A minibinder for an Actinomadura ROK family protein

The target is a ROK family protein from Actinomadura, or possibly one domain of it: MADVTSEVRIVGAEGPDGLVLRTVGLAARGLPELRAEGLPPYLGDGWARVLGALARRLAATGEPPAELAPGVGIGFAEAADGALLPVPPLGRDTAEWRREVLLRLFPEARS

The starting binder has 82 residues: SRRSRFYVMFPVPADGEEQGAFGRFEVDGDWTLDDAEVSIREEDGRLVVEIVLRLSSPRGPRVVRAVVRFRDAEELLRYAAR

Predicted starting complex, target first:
């Protein structure tokens, strides 16, 4: 059984513009929490996994990554509360990018 | 008649990958979820998941606790699929 004090949790709430997912536990390590907003509900499970993977990389390196995988870029916007929000690279549609991220990171999600 | 809906992903003790069950909670009233604690242990060959939600509102804090039992990790993973 993994020690719960070492784990980052992903929690979500319905917001007016879609599902909001966020991490809990990174701040205890002196790192920013991650948050994704405005998700269509059908992307919730996949993007919770994405946030978990991002949290592990942030905890391991201390820095947000520039790529999730070769050729799959990611940026971050900083919210007023200090949280980092994953955003698509410049020129990418957010909805298309969010789906591409899932397909590239989790090949089992392919039809 | 106001309700708050929360989602909590709990880690599943399998593979070491970040795979989780996604629990849904509905709480009457207008609440903010401040924290969620999740623990998983084995008892008598089954998984027991304990979830503690720490909620807040202008009227003060509230703690909601739930305990759910599963036969194994496969059942746990299926539970959070709506």
């Amino acid at each position: 059984m993994a020690d719960v004090t070492s784990e980052v949790r992903i929690v979500g709430a319905e917001g007016p513009d879609g599902l909001v997912l966020r991490t809990v536990g990174l701040a205890a390590r002196g790192l920013p929490e991650l948050r994704a907003e405005g998700l269509p509900p059908y992307l919730g499970d996949g993007w919770a996994r994405v946030l978990g993977a991002l949290a592990r990389r942030l905890a391991a390196t201390g820095e947000p990554p520039a790529e999730l995988a070769p050729g799959v870029g990611i940026g971050f916007a900083e919210a007023a509360d200090g949280a980092l929000l994953p955003v698509p690279p410049l020129g990418r549609d957010t909805a298309e990018w969010r789906r591409e991220v899932l397909l590239r990171l989790f090949p089992e999600a392919r039809s | 008649s106001r309700r708050s809906r929360f989602y909590v992903m709990f880690p599943v003790p399998a593979d070491g990958e970040e795979q989780g069950a996604f629990g849904r909670f509905e709480v009457d009233g207008d609440w903010t979820l401040d924290d969620a604690e999740v623990s998983i242990r084995e008892e008598d060959g089954r998984l027991v998941v304990e979830i503690v939600l720490r909620l807040s509102s202008p009227r003060g804090p509230r703690v909601v606790r739930a305990v759910v039992r599963f036969r194994d990790a496969e059942e746990l993973l299926r539970y959070a699929a709506r």

The site combines target strands, notably the stretch from Arg9 to Glu14, with a helical surface around Asp45 and Ala48. The binder's first strand pairs with that stretch through backbone hydrogen bonds, from binder Tyr7 to target Gly12 and from binder Met9 to target Ile10. Its second strand meets target Asp45 and Arg56, and its third reaches target Arg9, Val11 and Arg22. All structures here are computed, and every verdict on binding comes from a predicted score for the interface rather than a measurement.

The first variant, R5V with F22L, is about level with the start by the score. Binder Val5 trades the arginine's salt bridge to target Glu14 for packing and a backbone hydrogen bond with the same residue. Binder Leu22 only grazes target Asp45, where phenylalanine lay against it. Gains and losses may cancel, and the start remains the best design so far.

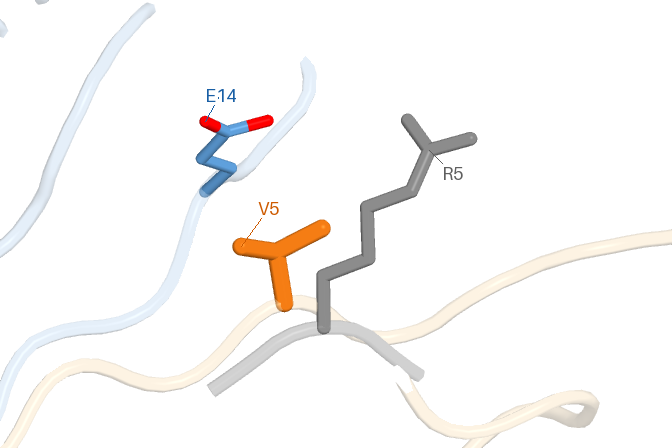
R5V beside target Glu14, with the old side chain in gray, the new one in orange and target residues in blue. Dashes in these pictures mark polar contacts in a single prediction; the text counts only contacts that most of the models share.

P11K with E42L is inferior by the score. Binder Pro11 has no lasting target contact, and binder Glu42 only brushes target Met1, yet the variant cannot be placed reliably on the target. The old contacts do not explain the loss.

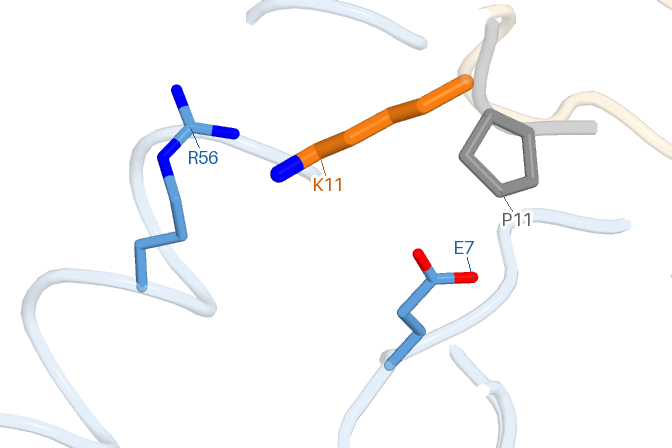
P11K, overlaid on the earlier pose, with target Glu7 and Arg56.

Pairing F6Y with E18D gives an inferior score. In the start, binder Phe6 rests on target Ala13, while binder Glu18 lies against target Arg56 and forms a salt bridge with it. Tyrosine adds a polar hydroxyl and aspartate shortens the acid's reach. Either might matter, but the variant's position is too uncertain to tell.

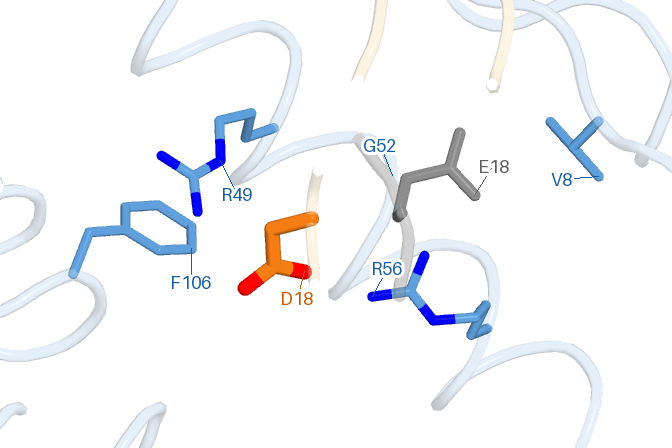
E18D, overlaid on the earlier pose, among target residues including Arg49, Gly52 and Arg56.

V8G with E18V also proves inferior to the start, and has no dependable pose. Glycine removes the binder side chain that sits on target Val11 and may loosen the pairing strand, while valine at binder position 18 cannot form the salt bridge to target Arg56. Their effects cannot be separated here.

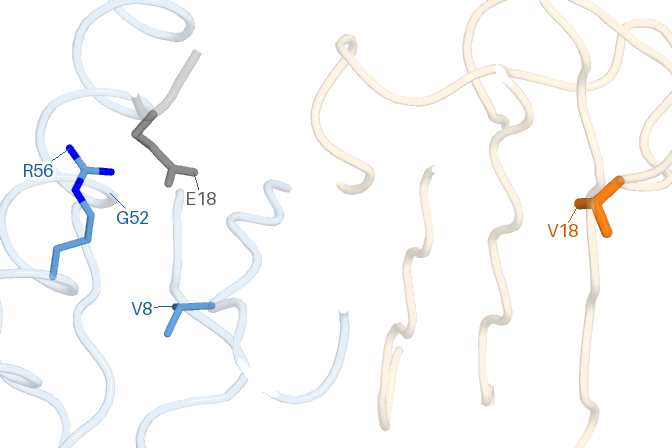
E18V, overlaid on the earlier pose, with target Val8, Gly52 and Arg56.

The single swap R5H leaves the score essentially unchanged and is not kept. Like valine, binder His5 gives up the salt bridge to target Glu14, but lies against that residue and bonds to its backbone. A salt bridge here therefore seems replaceable.

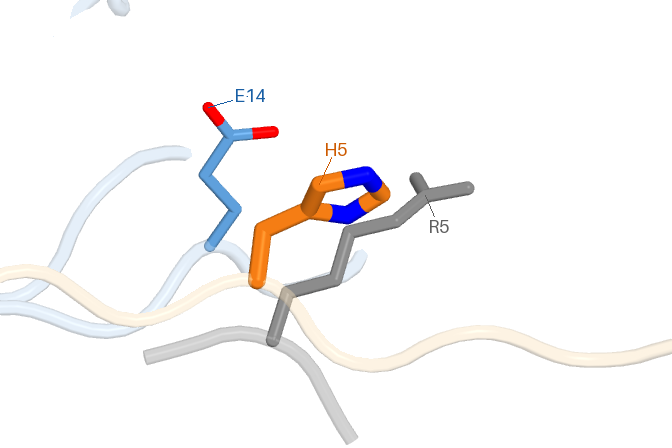
R5H beside target Glu14.

With Y7N and E37Y, the design is inferior by the score. Besides its backbone bond, binder Tyr7 covers target Gly12 and Leu19 and hydrogen-bonds to Glu14, whereas binder Glu37 hardly reaches target Arg9. Losing the ring at position 7 is the likelier cause, though the swaps come together and no trustworthy pose emerges.

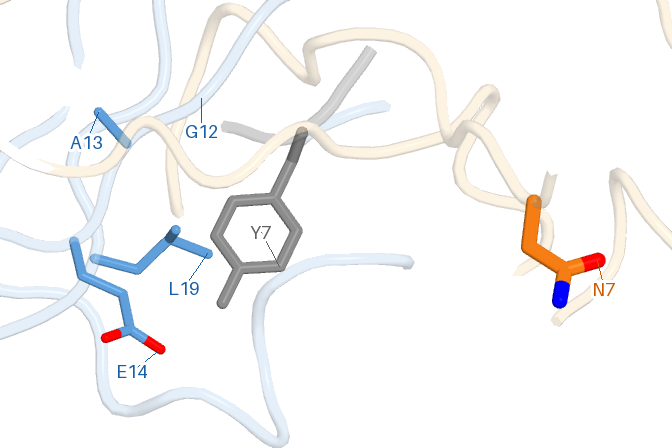
Y7N, overlaid on the earlier pose, with target Gly12, Ala13, Glu14 and Leu19.

E18L with F22L roughly ties the start. The binder shifts, and its Leu18 settles against target Ala53 and Phe106 in place of the salt bridge to Arg56, while its Leu22 loses steady contact. Binder Met9 gains packing on target Arg49 and binder Glu17 a backbone hydrogen bond to target Arg56, but binder Asp35 loses its salt bridge to target Arg9. This looks like an even exchange, and neither swap is kept.

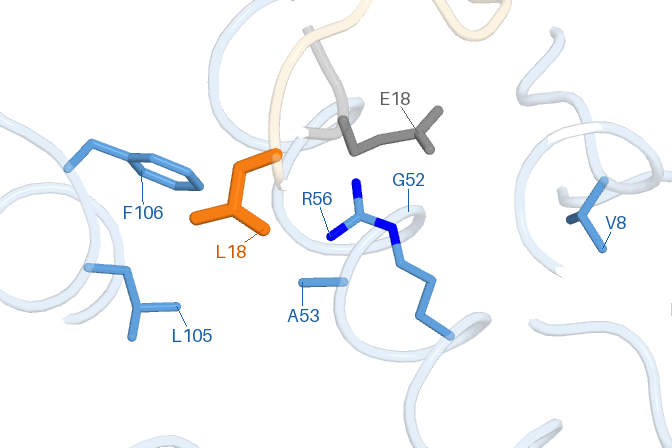
E18L among target residues including Ala53, Arg56 and Phe106.

A variant carrying M9D and S39R comes out inferior, with no convincing placement. Binder Met9 normally nestles against target Ile10 and Ala48, while binder Ser39 merely skims target Val4. Burying a short, charged aspartate against nonpolar side chains is probably costly, although the new arginine may contribute.

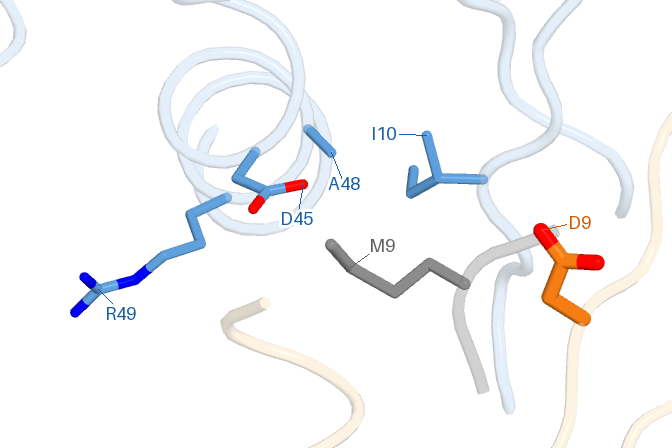
M9D, overlaid on the earlier pose, with target Ile10, Asp45, Ala48 and Arg49.

F6W with E18Q is inferior by the score, and its pose is unresolved. Tryptophan enlarges the binder ring that meets target Ala13, and glutamine removes the charge that pairs with target Arg56. Since a variant with Leu18 holds level without that charge, suspicion leans toward binder position 6, without settling the matter.

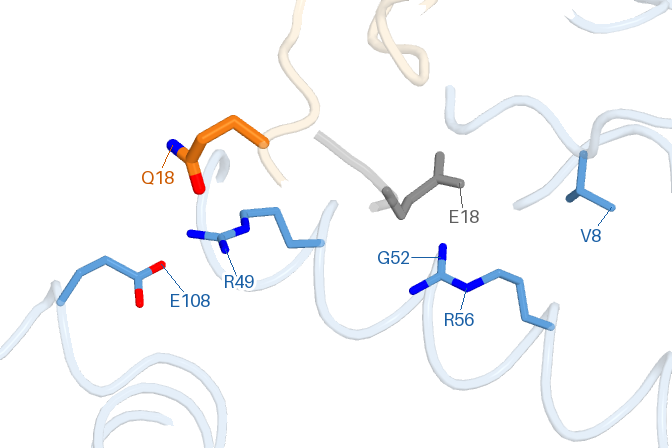
E18Q, overlaid on the earlier pose, among target residues including Arg49, Arg56 and Glu108.

Together, E18L, G20P and A36V score on a par with the start. This time binder Leu18 finds no stable partner, and binder Pro20 just brushes target Arg49. Binder Val36 exchanges a backbone hydrogen bond to target Arg9 for nonpolar contact with Val11 and Val24. Elsewhere, binder Arg5 gains a backbone bond to target Glu14 and binder Met9 reaches target Arg49, but the salt bridge from binder Asp35 is lost. The start is still the best design so far.

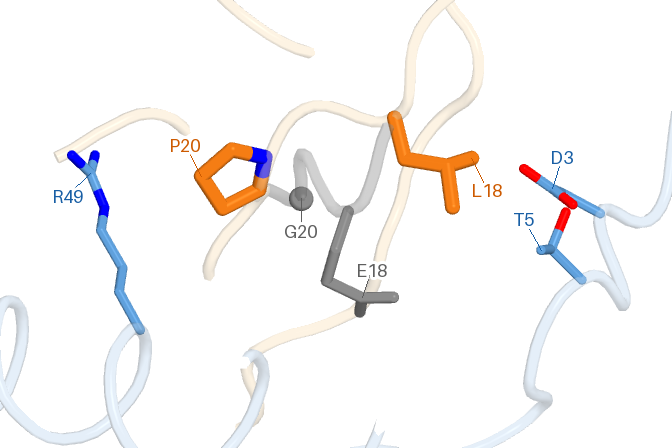
E18L and G20P, with the old binder overlaid on the new pose, and target Asp3, Thr5 and Arg49.

Y7W with E42P is superior by the score. Binder Trp7 keeps the tyrosine's hydrogen bonds to target Gly12 and Glu14 and its packing on Gly12 and Leu19, and now also spreads over Glu14, Pro41 and Gly44. Glycines leave room for a broad, flat ring, which plausibly lets tryptophan span the target's strand and helix. Binder Pro42 holds no steady contact. Binder Arg5 and Asp34 gain backbone hydrogen bonds to target Glu14 and Arg22 respectively, while binder Ala36 loses its bond to target Arg9. Both swaps are carried forward.

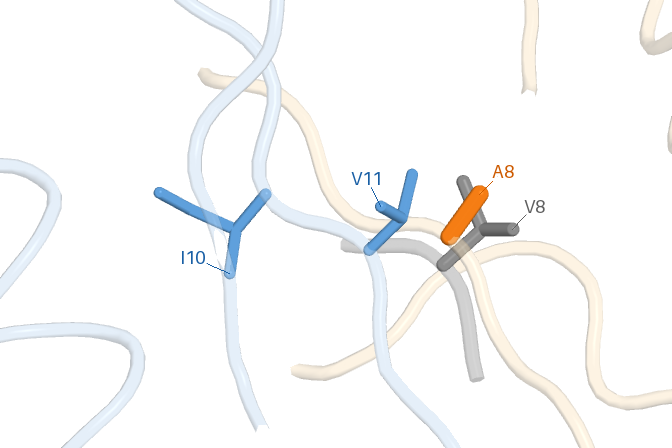
V8A beside target Ile10 and Val11.

That Y7W variant is preceded by one made from the start, V8A with D34A, which is inferior to the start by the score and is discarded. Alanine trims the binder side chain resting on target Val11, while binder Asp34 only grazes target Arg22. No reliable pose results, and the echo of V8G suggests that binder position 8 needs some bulk.

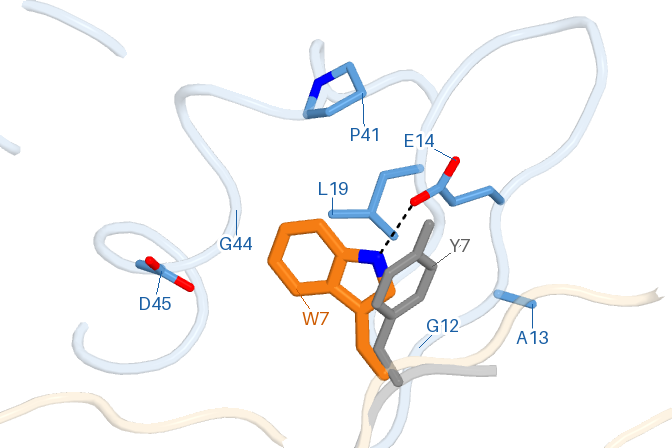
Y7W among target residues including Gly12, Glu14, Leu19, Pro41 and Gly44.

Adding V8F and P42E to the Trp7 design yields a superior score, and both are kept. Binder Val8 by now only skims target Ile10, and Phe8 lightly touches both Ile10 and Val11. The restored binder Glu42 makes no lasting contact. The result fits a preference for bulk at position 8, but such faint contacts explain little, and neither swap is tested alone.

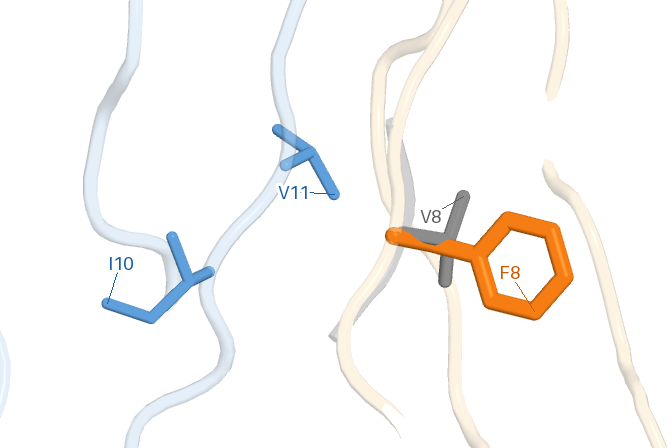
V8F beside target Ile10 and Val11.

The combination of G20P, F22M and S39T is superior to the best design so far and replaces it. Binder Pro20 rests against target Arg49, which glycine scarcely reached, and binder Met9 now meets that arginine too. Its long aliphatic stem may offer both a useful nonpolar surface. Binder Met22 retains the phenylalanine's contacts with target Asp45 and Ala48 but not Ile10, binder Thr39 has no steady partner, and binder Asp34 loses its bond to target Arg22. Proline cannot take sole credit, especially as it also appears in an earlier tie.

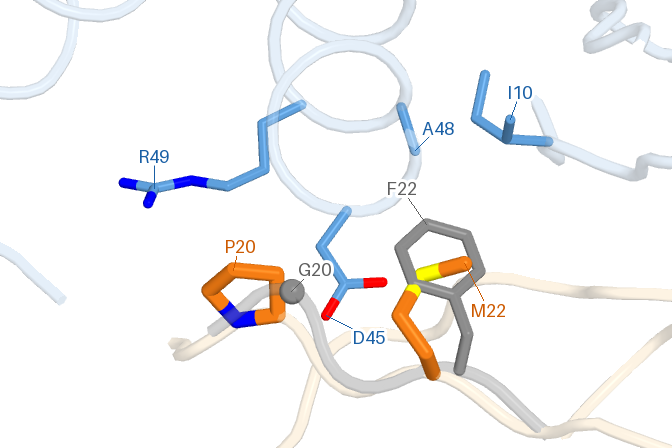
F22M and G20P with target Ile10, Asp45, Ala48 and Arg49.

On its own, A14V is superior by the score and is carried forward. Neither alanine nor valine at binder position 14 holds a target contact, and binder Met22 loses its packing on target Ala48, so the contacts do not explain the gain. Valine's preference for strands might steady the binder.

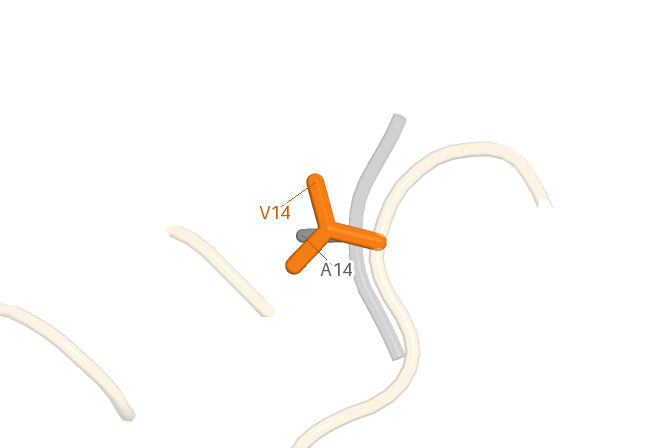
A14V, with no target residue near enough to be drawn.

W7Y makes the design far inferior by the score. Binder Tyr7 preserves the hydrogen bonds to target Gly12 and Glu14 and lies against Gly12, Ala13, Glu14 and Leu19, but no longer covers Pro41 or Gly44. Binder Met22 regains target Ala48, evidently without making up the difference. This swap isolates position 7 and suggests that tryptophan's reach to the helix is what counts. Trp7 stays.

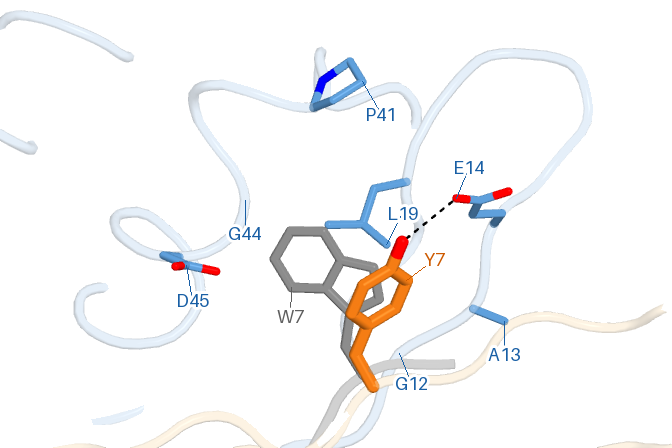
W7Y among target residues including Gly12, Glu14, Leu19, Pro41 and Gly44.

The best design overall carries Y7W, V8F, A14V, G20P, F22M and S39T. It is far superior to the start by the score, and its interface is predicted with confidence. Its sequence is: SRRSRFWFMFPVPVDGEEQPAMGRFEVDGDWTLDDAEVTIREEDGRLVVEIVLRLSSPRGPRVVRAVVRFRDAEELLRYAAR

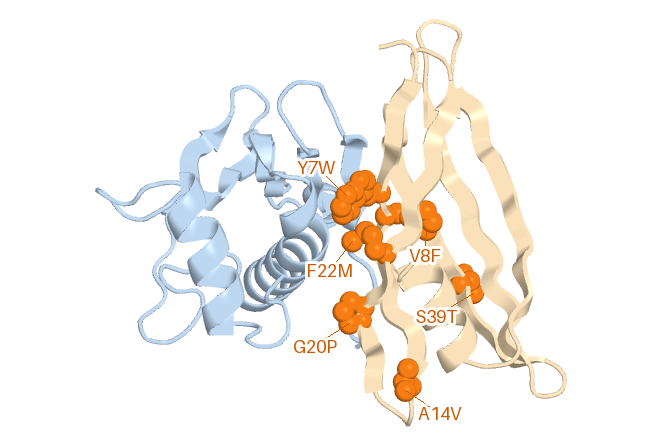
The whole final complex, with the target in pale blue, the binder in pale orange and side chains that differ from the start as orange spheres.

Against this target, the predictions favor a binder strand whose positions 5, 7 and 9 pair with the backbone of target Glu14, Gly12 and Ile10. The clearest preference is tryptophan at binder position 7, reaching target Pro41 and Gly44. With less certainty, they favor phenylalanine at 6, a bulky nonpolar residue at 8, and methionine at 9 against target Ile10, Ala48 and Arg49. Binder Val14 helps without a steady contact.

Around that core, the favored design sets binder Pro20 on target Arg49, binder Met22 on target Asp45 and binder Leu33 on target Val11, with salt bridges from binder Arg24 to target Asp45 and binder Asp35 to target Arg9. The salt bridges at binder positions 5 and 18 appear negotiable. The predictions argue against a smaller side chain at 7 and, on the evidence of paired swaps only, against tyrosine or tryptophan at 6, glycine or alanine at 8, and aspartate at 9.